User: My target is a disease resistance R13L4/SHOC-2-like LRR domain-containing protein from cotton (Gossypium), possibly just one domain of it. How does my starting nanobody sit on it?

Target: MNLRGTIPSQLGKLSFLLSLDLSSNNFYGHLPTELGQLHRLRIIQLSYNGLNGEIPTWLGNLHRVQRLEMKNNNFTGTIHQTLVNMSNLEILNLEFNQLSVQAPSSIVNISSLKAIDPIK

Nanobody: QVQLQESGGGLVEAGGSLRLSCLGSGLTSSILAYGWFRQAPGKEREFVASITKPLGIINYADSVKGRFTISRDNAKNTVYLQMSSLKPEDTAVYYCAGERDDEDDVWGQGTQVTVSS

A model of the two together, with the target as the first chain:
């Protein structure tokens, strides 16, 4: 599907969401902070969009997320240390963005993490 | 003001299929997502599947992936759960639910599905 626009903040109220897959669309703008309320999420796949801003610190509130894939977007800035709070994270892919620095060294201390794709 | 009514439950042999329907009536424009839940005797209610109105995002519980399909007919205000390859473990009362913006969820009364071995 070729969706475009910003990601609706109303999705943050939908506690039924276990997997958010909006990959390969034309979404732009920042991730809405309301998504930080989705405490049941296990999978976030937002790769291949035009999303921008920094990697949100509220991702650290999502303790059940196992897979976070946001490659091929326009994210900038650094990866904040709060991501270490994603204690169930197994796969992290932030390749092909405009991130300015390496992931914080503490992120490698996530005991559940099985793969980290290179940040480029 | 908003009501959900399930139908289509019944008795089916293992390996069989059923299609559940959830008919919405009243102010259904207030619903932002539909979900199917189930509760077996002595167990907690568990999530089965959902579909959102914004963007049509579909989720399934791992135990039903590949066997169940959720869909929505907007013109009929109806949400479906197509169940295939049914197992005795799928025996439960199935509930339809609707999530609303800043209001309590709406629940149907449930429909019994019994899968015999």
């Amino acid at each position: 599907m070729n969706l475009r626009g910003t990601i609706p903040s109303q999705l943050g109220k939908l506690s039924f969401l276990l997997s958010l897959d909006l990959s390969s669309n034309n979404f732009y703008g920042h991730l809405p902070t309301e998504l930080g309320q989705l405490h049941r999420l296990r999978i976030i796949q937002l790769s291949y969009n035009g999303l921008n801003g920094e990697i949100p610190t509220w991702l650290g509130n999502l303790h059940r997320v196992q897979r976070l894939e946001m490659k091929n977007n326009n994210f900038t800035g650094t990866i904040h240390q709060t991501l270490v709070n994603m204690s169930n994270l197994e796969i992290l892919n932030l390749e092909f963005n405009q991130l300015s620095v390496q992931a914080p060294s503490s992120i490698v201390n996530i005991s559940s993490l099985k793969a980290i794709d290179p940040i480029k | 003001q908003v009501q959900l009514q399930e139908s289509g439950g019944g008795l089916v042999e293992a390996g069989g299929s059923l299609r559940l329907s959830c008919l919405g009536s009243g102010l259904t424009s207030s619903i932002l997502a539909y979900g199917w839940f189930r509760q077996a005797p002595g167990k907690e209610r568990e999530f089965v599947a959902s579909i959102t109105k914004p963007l049509g995002i579909i989720n399934y519980a791992d135990s039903v992936k590949g066997r169940f399909t959720i869909s929505r007919d907007n013109a009929k205000n109806t949400v479906y759960l197509q169940m295939s390859s049914l197992k005795p473990e799928d025996t439960a009362v199935y509930y339809c639910a609707g999530e609303r913006d800043d209001e309590d969820d709406v629940w149907g009364q449930g429909t019994q599905v019994t899968v015999s071995s």

Model: All structures and outcomes here are computed predictions, with no experiment behind them. Numbering is sequential along each chain.

The nanobody covers a largely hydrophobic patch. Its CDR2 residues Leu55 and Ile57 lie against the target's Pro8, Leu11, Leu17, Leu22 and Phe27, while CDR1 meets target Leu14. Framework Phe37 and Phe47 rest on target Phe16 and Leu18. Asn59 and Glu99 supply hydrogen bonds, and at the edges Asp62 pairs with target Arg42, and Asp101 and Asp102 with target Lys13.

User: The first round puts glutamine in place of Glu99, proline in place of Arg100 and glutamate in place of Asp101. Glu99 touches target Leu14, Ser15 and Phe16, Arg100 has no steady partner, and Asp101 has its salt bridge. Does the binder hold on any differently?

Model: Not really; predicted binding is about the same, so the start remains the running best. Gln99 preserves the packing and hydrogen bonds, Pro100 stays clear, and Glu101 loses the salt bridge, which seems dispensable here.

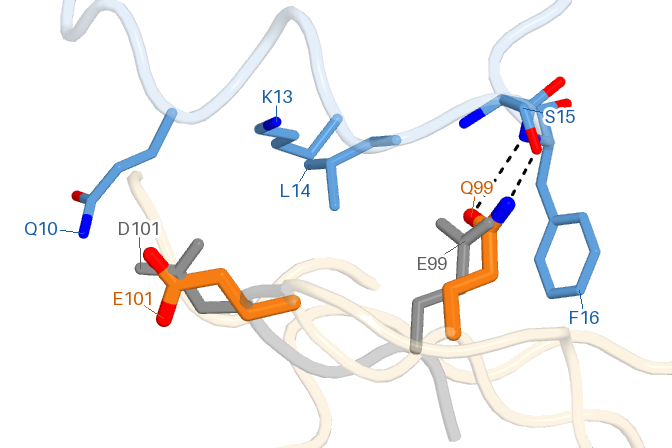
Gln99 and Glu101 near target Lys13 and Ser15, with old side chains gray, new ones orange and target residues blue. These views use one predicted model apiece and draw its polar contacts as dashes; the discussion ignores those that don't recur across predictions.

User: Leu55 contacts target Pro8, Leu22 and Phe27. If I introduce tyrosine in place of Leu55, with glutamine in place of Glu99 and proline in place of Arg100, does binding go down?

Model: No, it is predicted to go up, and all three mutations enter the running best. Tyr55 keeps those partners and adds target Leu3 and Leu11, while Gln99 loses its hydrogen bond to the target's Ser15 backbone. The ring plausibly fills this hydrophobic pocket better, though it is not tested alone.

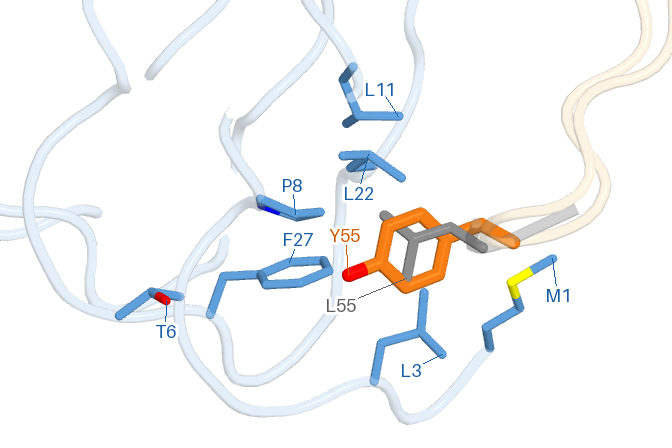
Tyrosine replacing Leu55 among target Leu3, Pro8, Leu11, Leu22 and Phe27.

User: Take arginine in place of Leu32, threonine in place of Tyr55 and leucine in place of Gln99. Leu32 and Gln99 both touch target Leu14, and Tyr55 fills the pocket. Does this variant bind less well than the running best?

Model: Yes, far less well in the prediction, with no reliable placement on the target. Shrinking the ring, removing a hydrogen-bonding amide and adding charge beside a leucine could each contribute.

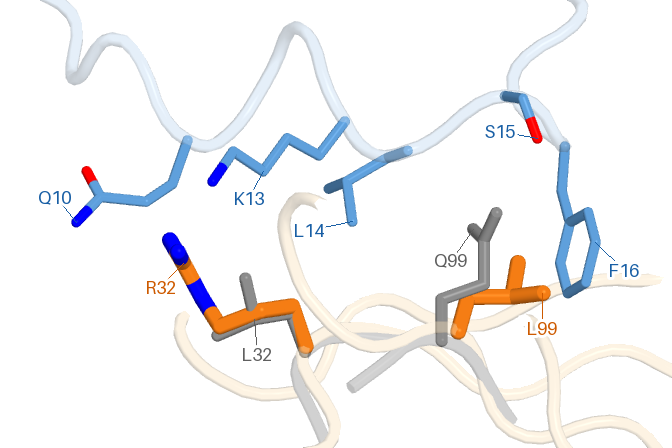
Leu99 and Arg32 near target Lys13, Leu14 and Ser15, laid onto the earlier pose.

User: Tyr34 grazes target Phe16, Asn59 hydrogen-bonds to the backbone of target Leu18 and Ser19, and Asp101 now only brushes target Gln10 and Lys13. True or false: with serine in place of Tyr34, leucine in place of Asn59 and asparagine in place of Asp101, it no longer binds as well.

Model: True; predicted binding is much weaker, and no clear pose emerges. Leucine's side chain cannot make those hydrogen bonds, which is one possible cause.

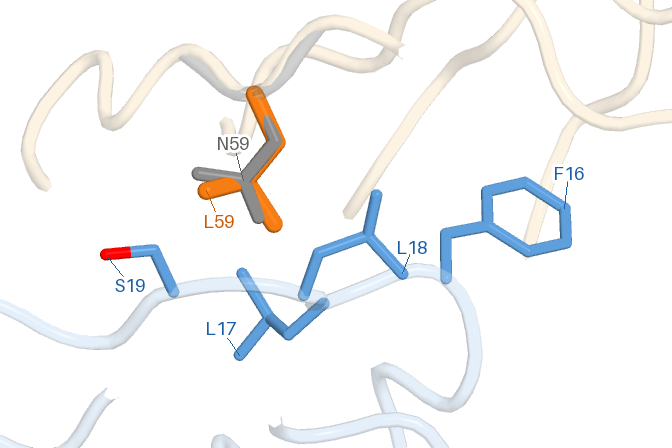
Leucine replacing Asn59 beside target Leu18 and Ser19, laid onto the earlier pose.

User: Could methionine in place of Tyr34, isoleucine in place of Asn59 and methionine in place of Gln99 boost binding? The old residues meet target Phe16, the Leu18–Ser19 backbone and Ser15, respectively.

Model: No, they likely reduce it greatly, and the pose is uncertain. Stripping polar groups from both hydrogen-bonding positions may leave the target's donors and acceptors unpartnered.

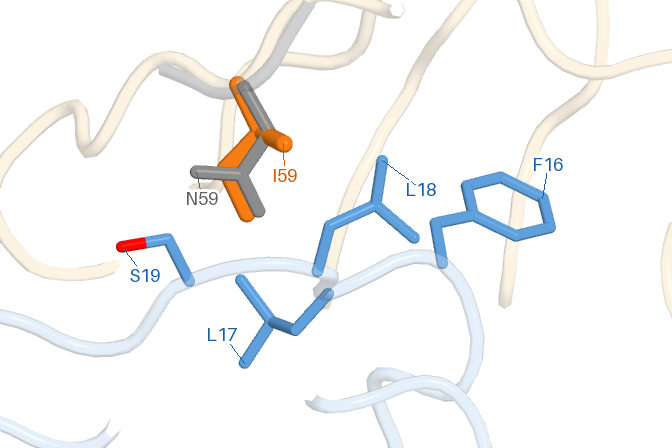
Isoleucine replacing Asn59 beside target Leu18 and Ser19, laid onto the earlier pose.

User: Gln99 lies against target Leu14 and Phe16 and hydrogen-bonds to Ser15. With only glutamate in place of Gln99, does the binder hold on differently?

Model: Yes, its predicted hold weakens, and no dependable pose remains. The shapes are nearly identical, so a neutral amide seems to suit this partly hydrophobic spot better than a charge, at least in this design.

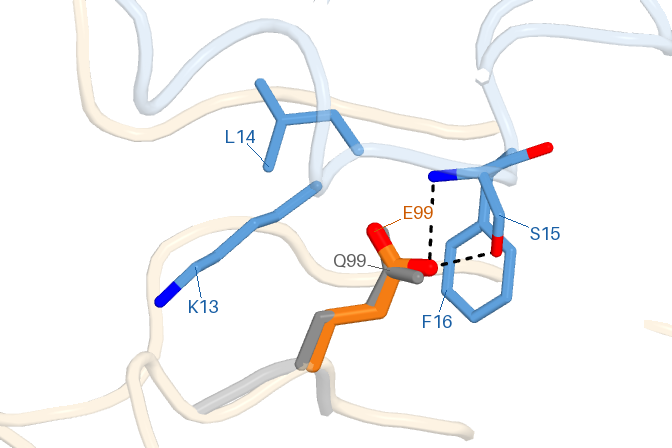
Glutamate replacing Gln99 near target Leu14, Ser15 and Phe16.

User: Gly35 skims target Phe16, Gln99 bonds to target Ser15, and Asp101 brushes target Lys13. If I introduce aspartate in place of Gly35, asparagine in place of Gln99 and threonine in place of Asp101, does binding drop?

Model: Yes, sharply in the prediction, leaving the placement unresolved. Aspartate may crowd the target's phenyl ring with a charge, and asparagine may be too short.

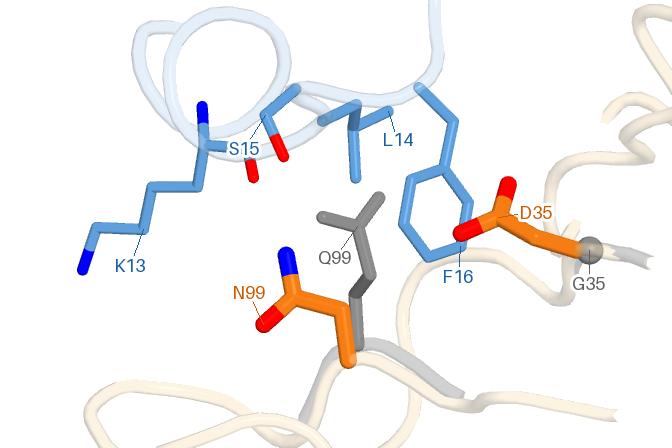
Asn99 and Asp35 near target Ser15 and Phe16, laid onto the earlier pose.

User: Ala33 now makes only glancing contact with target Leu14. Does the variant with glycine in place of Ala33 bind less well?

Model: No, it is predicted to bind better and becomes the running best. Gly33 hardly touches that leucine either, but binder Leu32 now reaches target Lys13, as does a backbone hydrogen bond from Glu103. Losing the methyl group may let the loops settle closer.

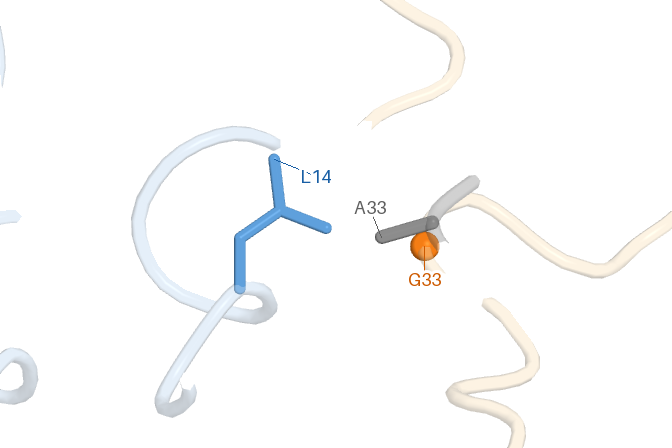
Glycine replacing Ala33 beside target Leu14.

User: Gln99 now also bonds to the backbone of target Lys13, a residue that Pro100 and Asp104 graze. True or false: with glutamate in place of Gln99, arginine in place of Pro100 and proline in place of Asp104, it no longer binds as well.

Model: True, the computed binding is weaker. Glu99 bonds to target Ser15 and the Phe16 backbone but not to the Lys13 backbone, probably because a carboxylate cannot donate a hydrogen bond. Arg100 and Pro104 find no steady partner. Binder Asp102 gains a salt bridge to target Lys13, while Glu103 loses its bond there.

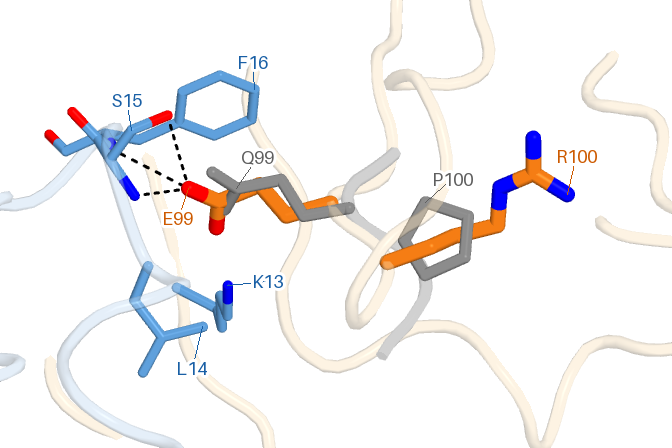
Glu99 and Arg100 with target Lys13, Leu14, Ser15 and Phe16.

User: Could alanine in place of Ser50, aspartate in place of Thr52 and aspartate in place of Glu103 boost binding? Ser50 touches target Phe16, Thr52 touches target Leu14 and Leu17, and Glu103 has that backbone bond.

Model: No, binding likely falls a long way, with no trustworthy pose. A charge between the target's leucines is a reasonable suspect, though the mutations cannot be separated.

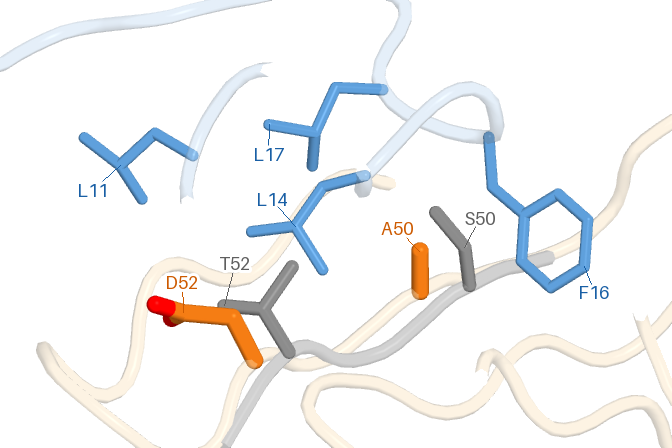
Asp52 and Ala50 near target Leu14, Phe16 and Leu17.

User: Pro54 rests on target Leu11 and Leu14, Gly98 has no steady contact, and Asp104 grazes target Lys13. With isoleucine in place of Pro54, phenylalanine in place of Gly98 and proline in place of Asp104, does the hold change?

Model: Yes, it is predicted to hold on better, and all three join the running best. Ile54 lies against target Gln10 and Leu11, and framework Trp107 now meets target Phe16. Phe98 makes no steady contact and Pro104 very little, so any help from them may come through loop shape.

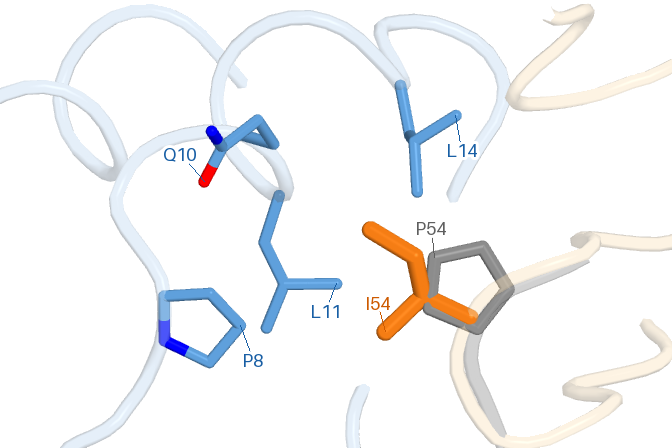
Isoleucine replacing Pro54 near target Gln10, Leu11 and Leu14.

User: Gly35 skims target Phe16, Thr52 meets target Leu14 and Leu17, and Tyr55 occupies the pocket. If I introduce phenylalanine in place of Gly35, arginine in place of Thr52 and tryptophan in place of Tyr55, does binding go down?

Model: Yes, the prediction drops steeply and yields no clear pose. Every side chain grows, so crowding is plausible.

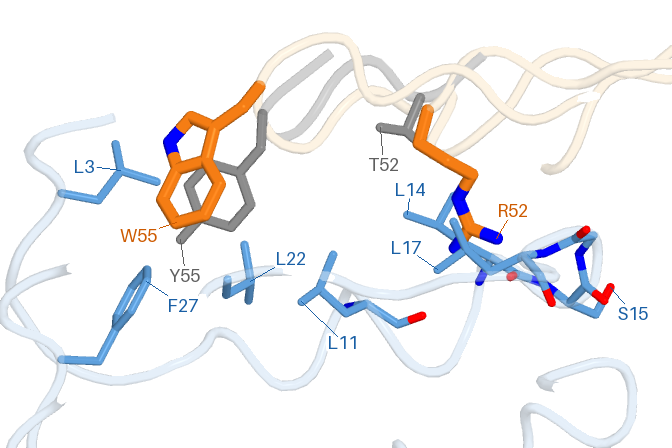
Trp55 and Arg52 near target Leu11, Leu14, Leu17 and Phe27, laid onto the earlier pose.

User: Tyr55 contacts target Leu3, Pro8, Leu11, Leu22 and Phe27. Does tryptophan in place of Tyr55, alone, bind less well?

Model: Yes, far less well by the prediction. Trp55 touches the same residues, but neighboring Ile54 loses target Leu11. The larger ring may displace the loop, although the contacts hardly explain so large a loss.

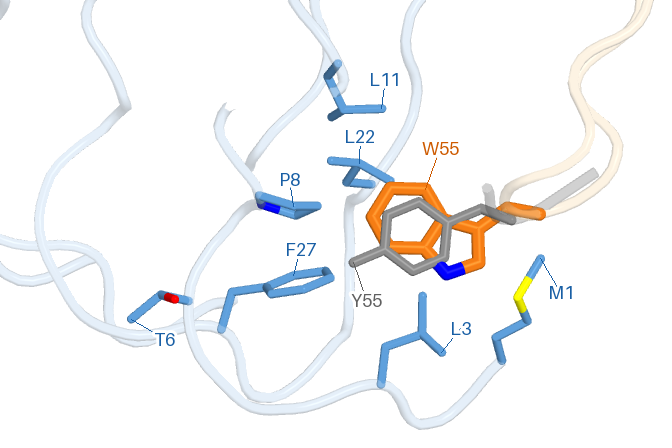
Tryptophan replacing Tyr55 among target Leu3, Pro8, Leu11, Leu22 and Phe27.

User: Gln99 spans target Lys13 through Phe16, Pro104 grazes that lysine, and Asp105 forms a salt bridge with it. True or false: with asparagine in place of Gln99, leucine in place of Pro104 and asparagine in place of Asp105, it no longer binds as well.

Model: True; it is expected to bind much less well. Asn99 keeps target Lys13 and Leu14 but loses Ser15 and Phe16, consistent with its shorter reach. Leu104 and Asn105 have no steady contact, so the salt bridge goes too.

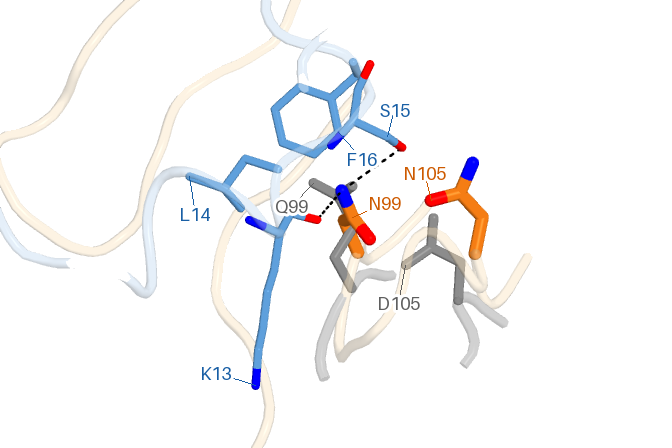
Asn99 and Asn105 with target Lys13, Leu14, Ser15 and Phe16.

User: Could serine in place of Tyr34, lysine in place of Tyr55 and leucine in place of Asp101 boost binding? Tyr34 and Asp101 touch the target lightly, whereas Tyr55 sits in the pocket.

Model: No, they likely reduce it severely, and the placement is unreliable. Lysine's charge is probably a poor match for that hydrophobic pocket.

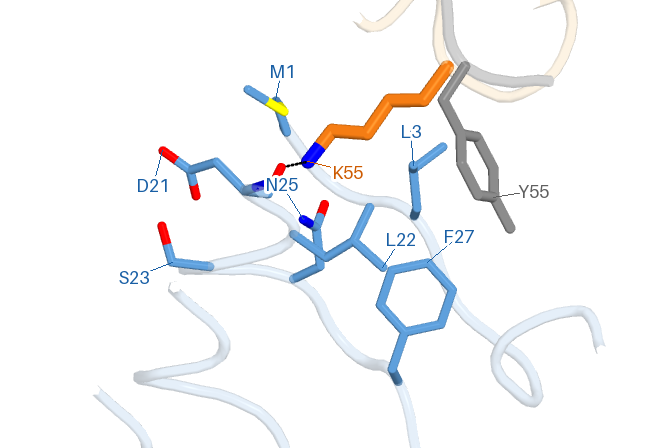
Lysine replacing Tyr55 near target Leu3, Leu22 and Phe27.

User: Gly35 and Pro104 brush target Phe16 and Lys13, respectively, and Tyr55 lines the pocket. With glutamate in place of Gly35, phenylalanine in place of Tyr55 and arginine in place of Pro104, does it hold on differently?

Model: Yes, it loses much of its predicted hold, with no settled pose. The new charges may be responsible, so this does not show that the tyrosine's hydroxyl is needed.

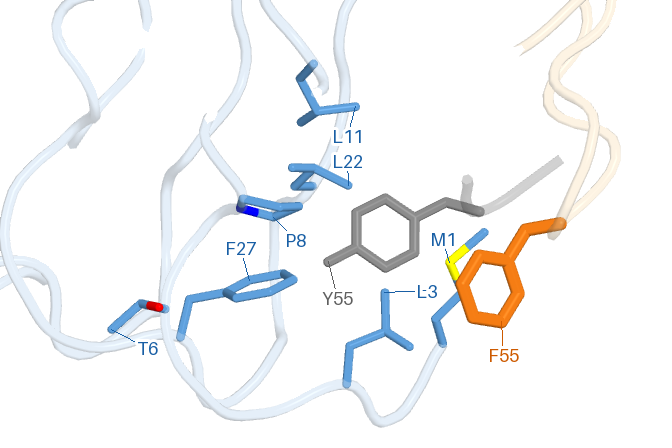
Phenylalanine replacing Tyr55 near target Pro8, Leu22 and Phe27, laid onto the earlier pose.

User: Asp105 pairs with target Lys13. If I introduce just serine in place of Asp105, does binding go down?

Model: Yes, predicted binding drops a great deal. Ser105 has no steady contact, and binder Asp101 takes over the lysine. Packing against target Leu11, Leu17 and Arg40 also thins, suggesting that the bridge from position 105 helps seat the whole nanobody.

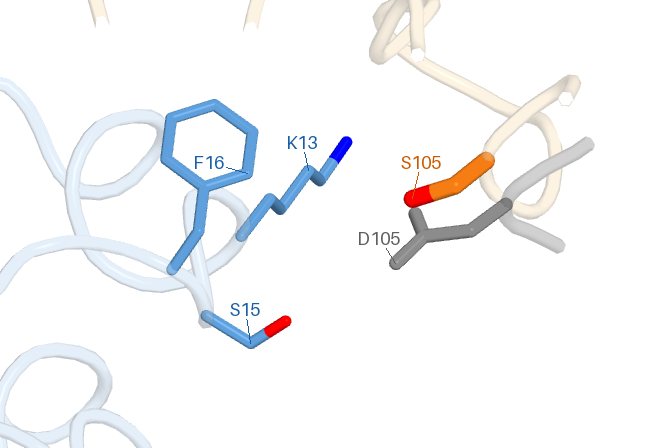
Serine replacing Asp105 near target Lys13.

User: Thr52 touches target Leu14 and Leu17, Lys53 has no steady partner, and Asp101 brushes target Gln10 and Lys13. Does serine in place of Thr52, with threonine in place of Lys53 and glutamate in place of Asp101, bind less well?

Model: No, it is predicted to bind better, and all three are kept. Ser52 retains only target Leu14, Thr53 stays clear, and Glu101 remains peripheral. The contacts do not explain the gain.

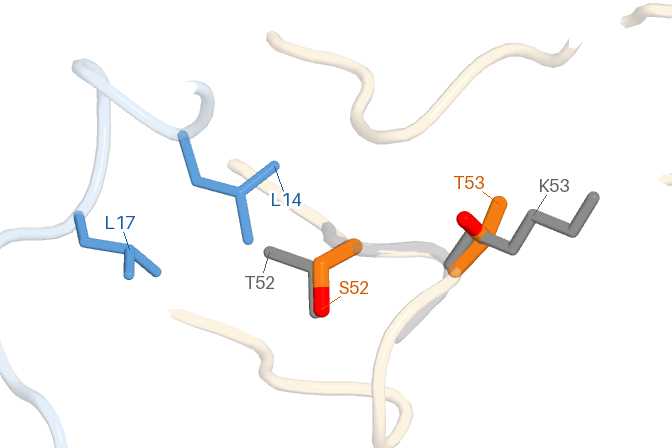
Ser52 and Thr53 with target Leu14 and Leu17.

User: Which design is best overall, and what does this target want?

Model: That latest variant, which has a confidently modelled interface and is predicted to bind far better than the start.

Final design: QVQLQESGGGLVEAGGSLRLSCLGSGLTSSILGYGWFRQAPGKEREFVASISTIYGIINYADSVKGRFTISRDNAKNTVYLQMSSLKPEDTAVYYCAFQPEDEPDVWGQGTQVTVSS

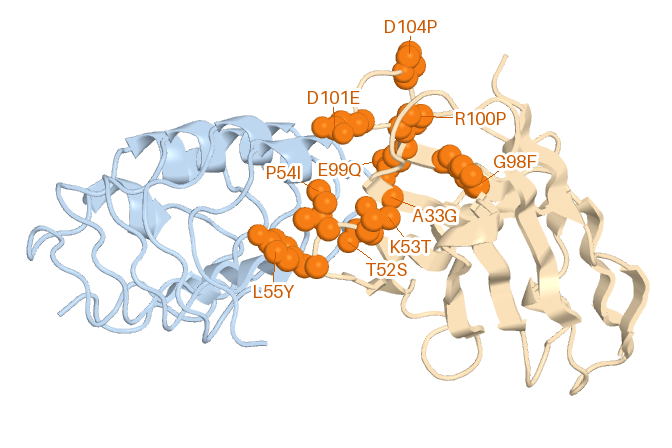
The final complex, with the target pale blue, the binder pale orange and side chains that differ from the start as orange spheres.

The predictions favor hydrophobic coverage with well-placed polar anchors. On the binder, Tyr55 fills the pocket formed by target Leu3, Pro8, Leu11, Leu22 and Phe27, with Ile54 alongside, while Phe37, Phe47 and Trp107 surround target Phe16. Gln99 offers a neutral amide long enough to reach both the target's Lys13 backbone and Ser15. Asp105 supplies an acid for target Lys13, and Asp62 one for target Arg42. Asn59 bonds to the target's Leu18–Ser19 backbone, and small residues suit binder positions 33 and 52.

The clearest things to avoid are tryptophan at 55, glutamate at 99 and losing the acid at 105. Hydrophobic replacements for Asn59, and bulk or charge at 35 and 52, also fare badly in the predictions, though only ever alongside other mutations.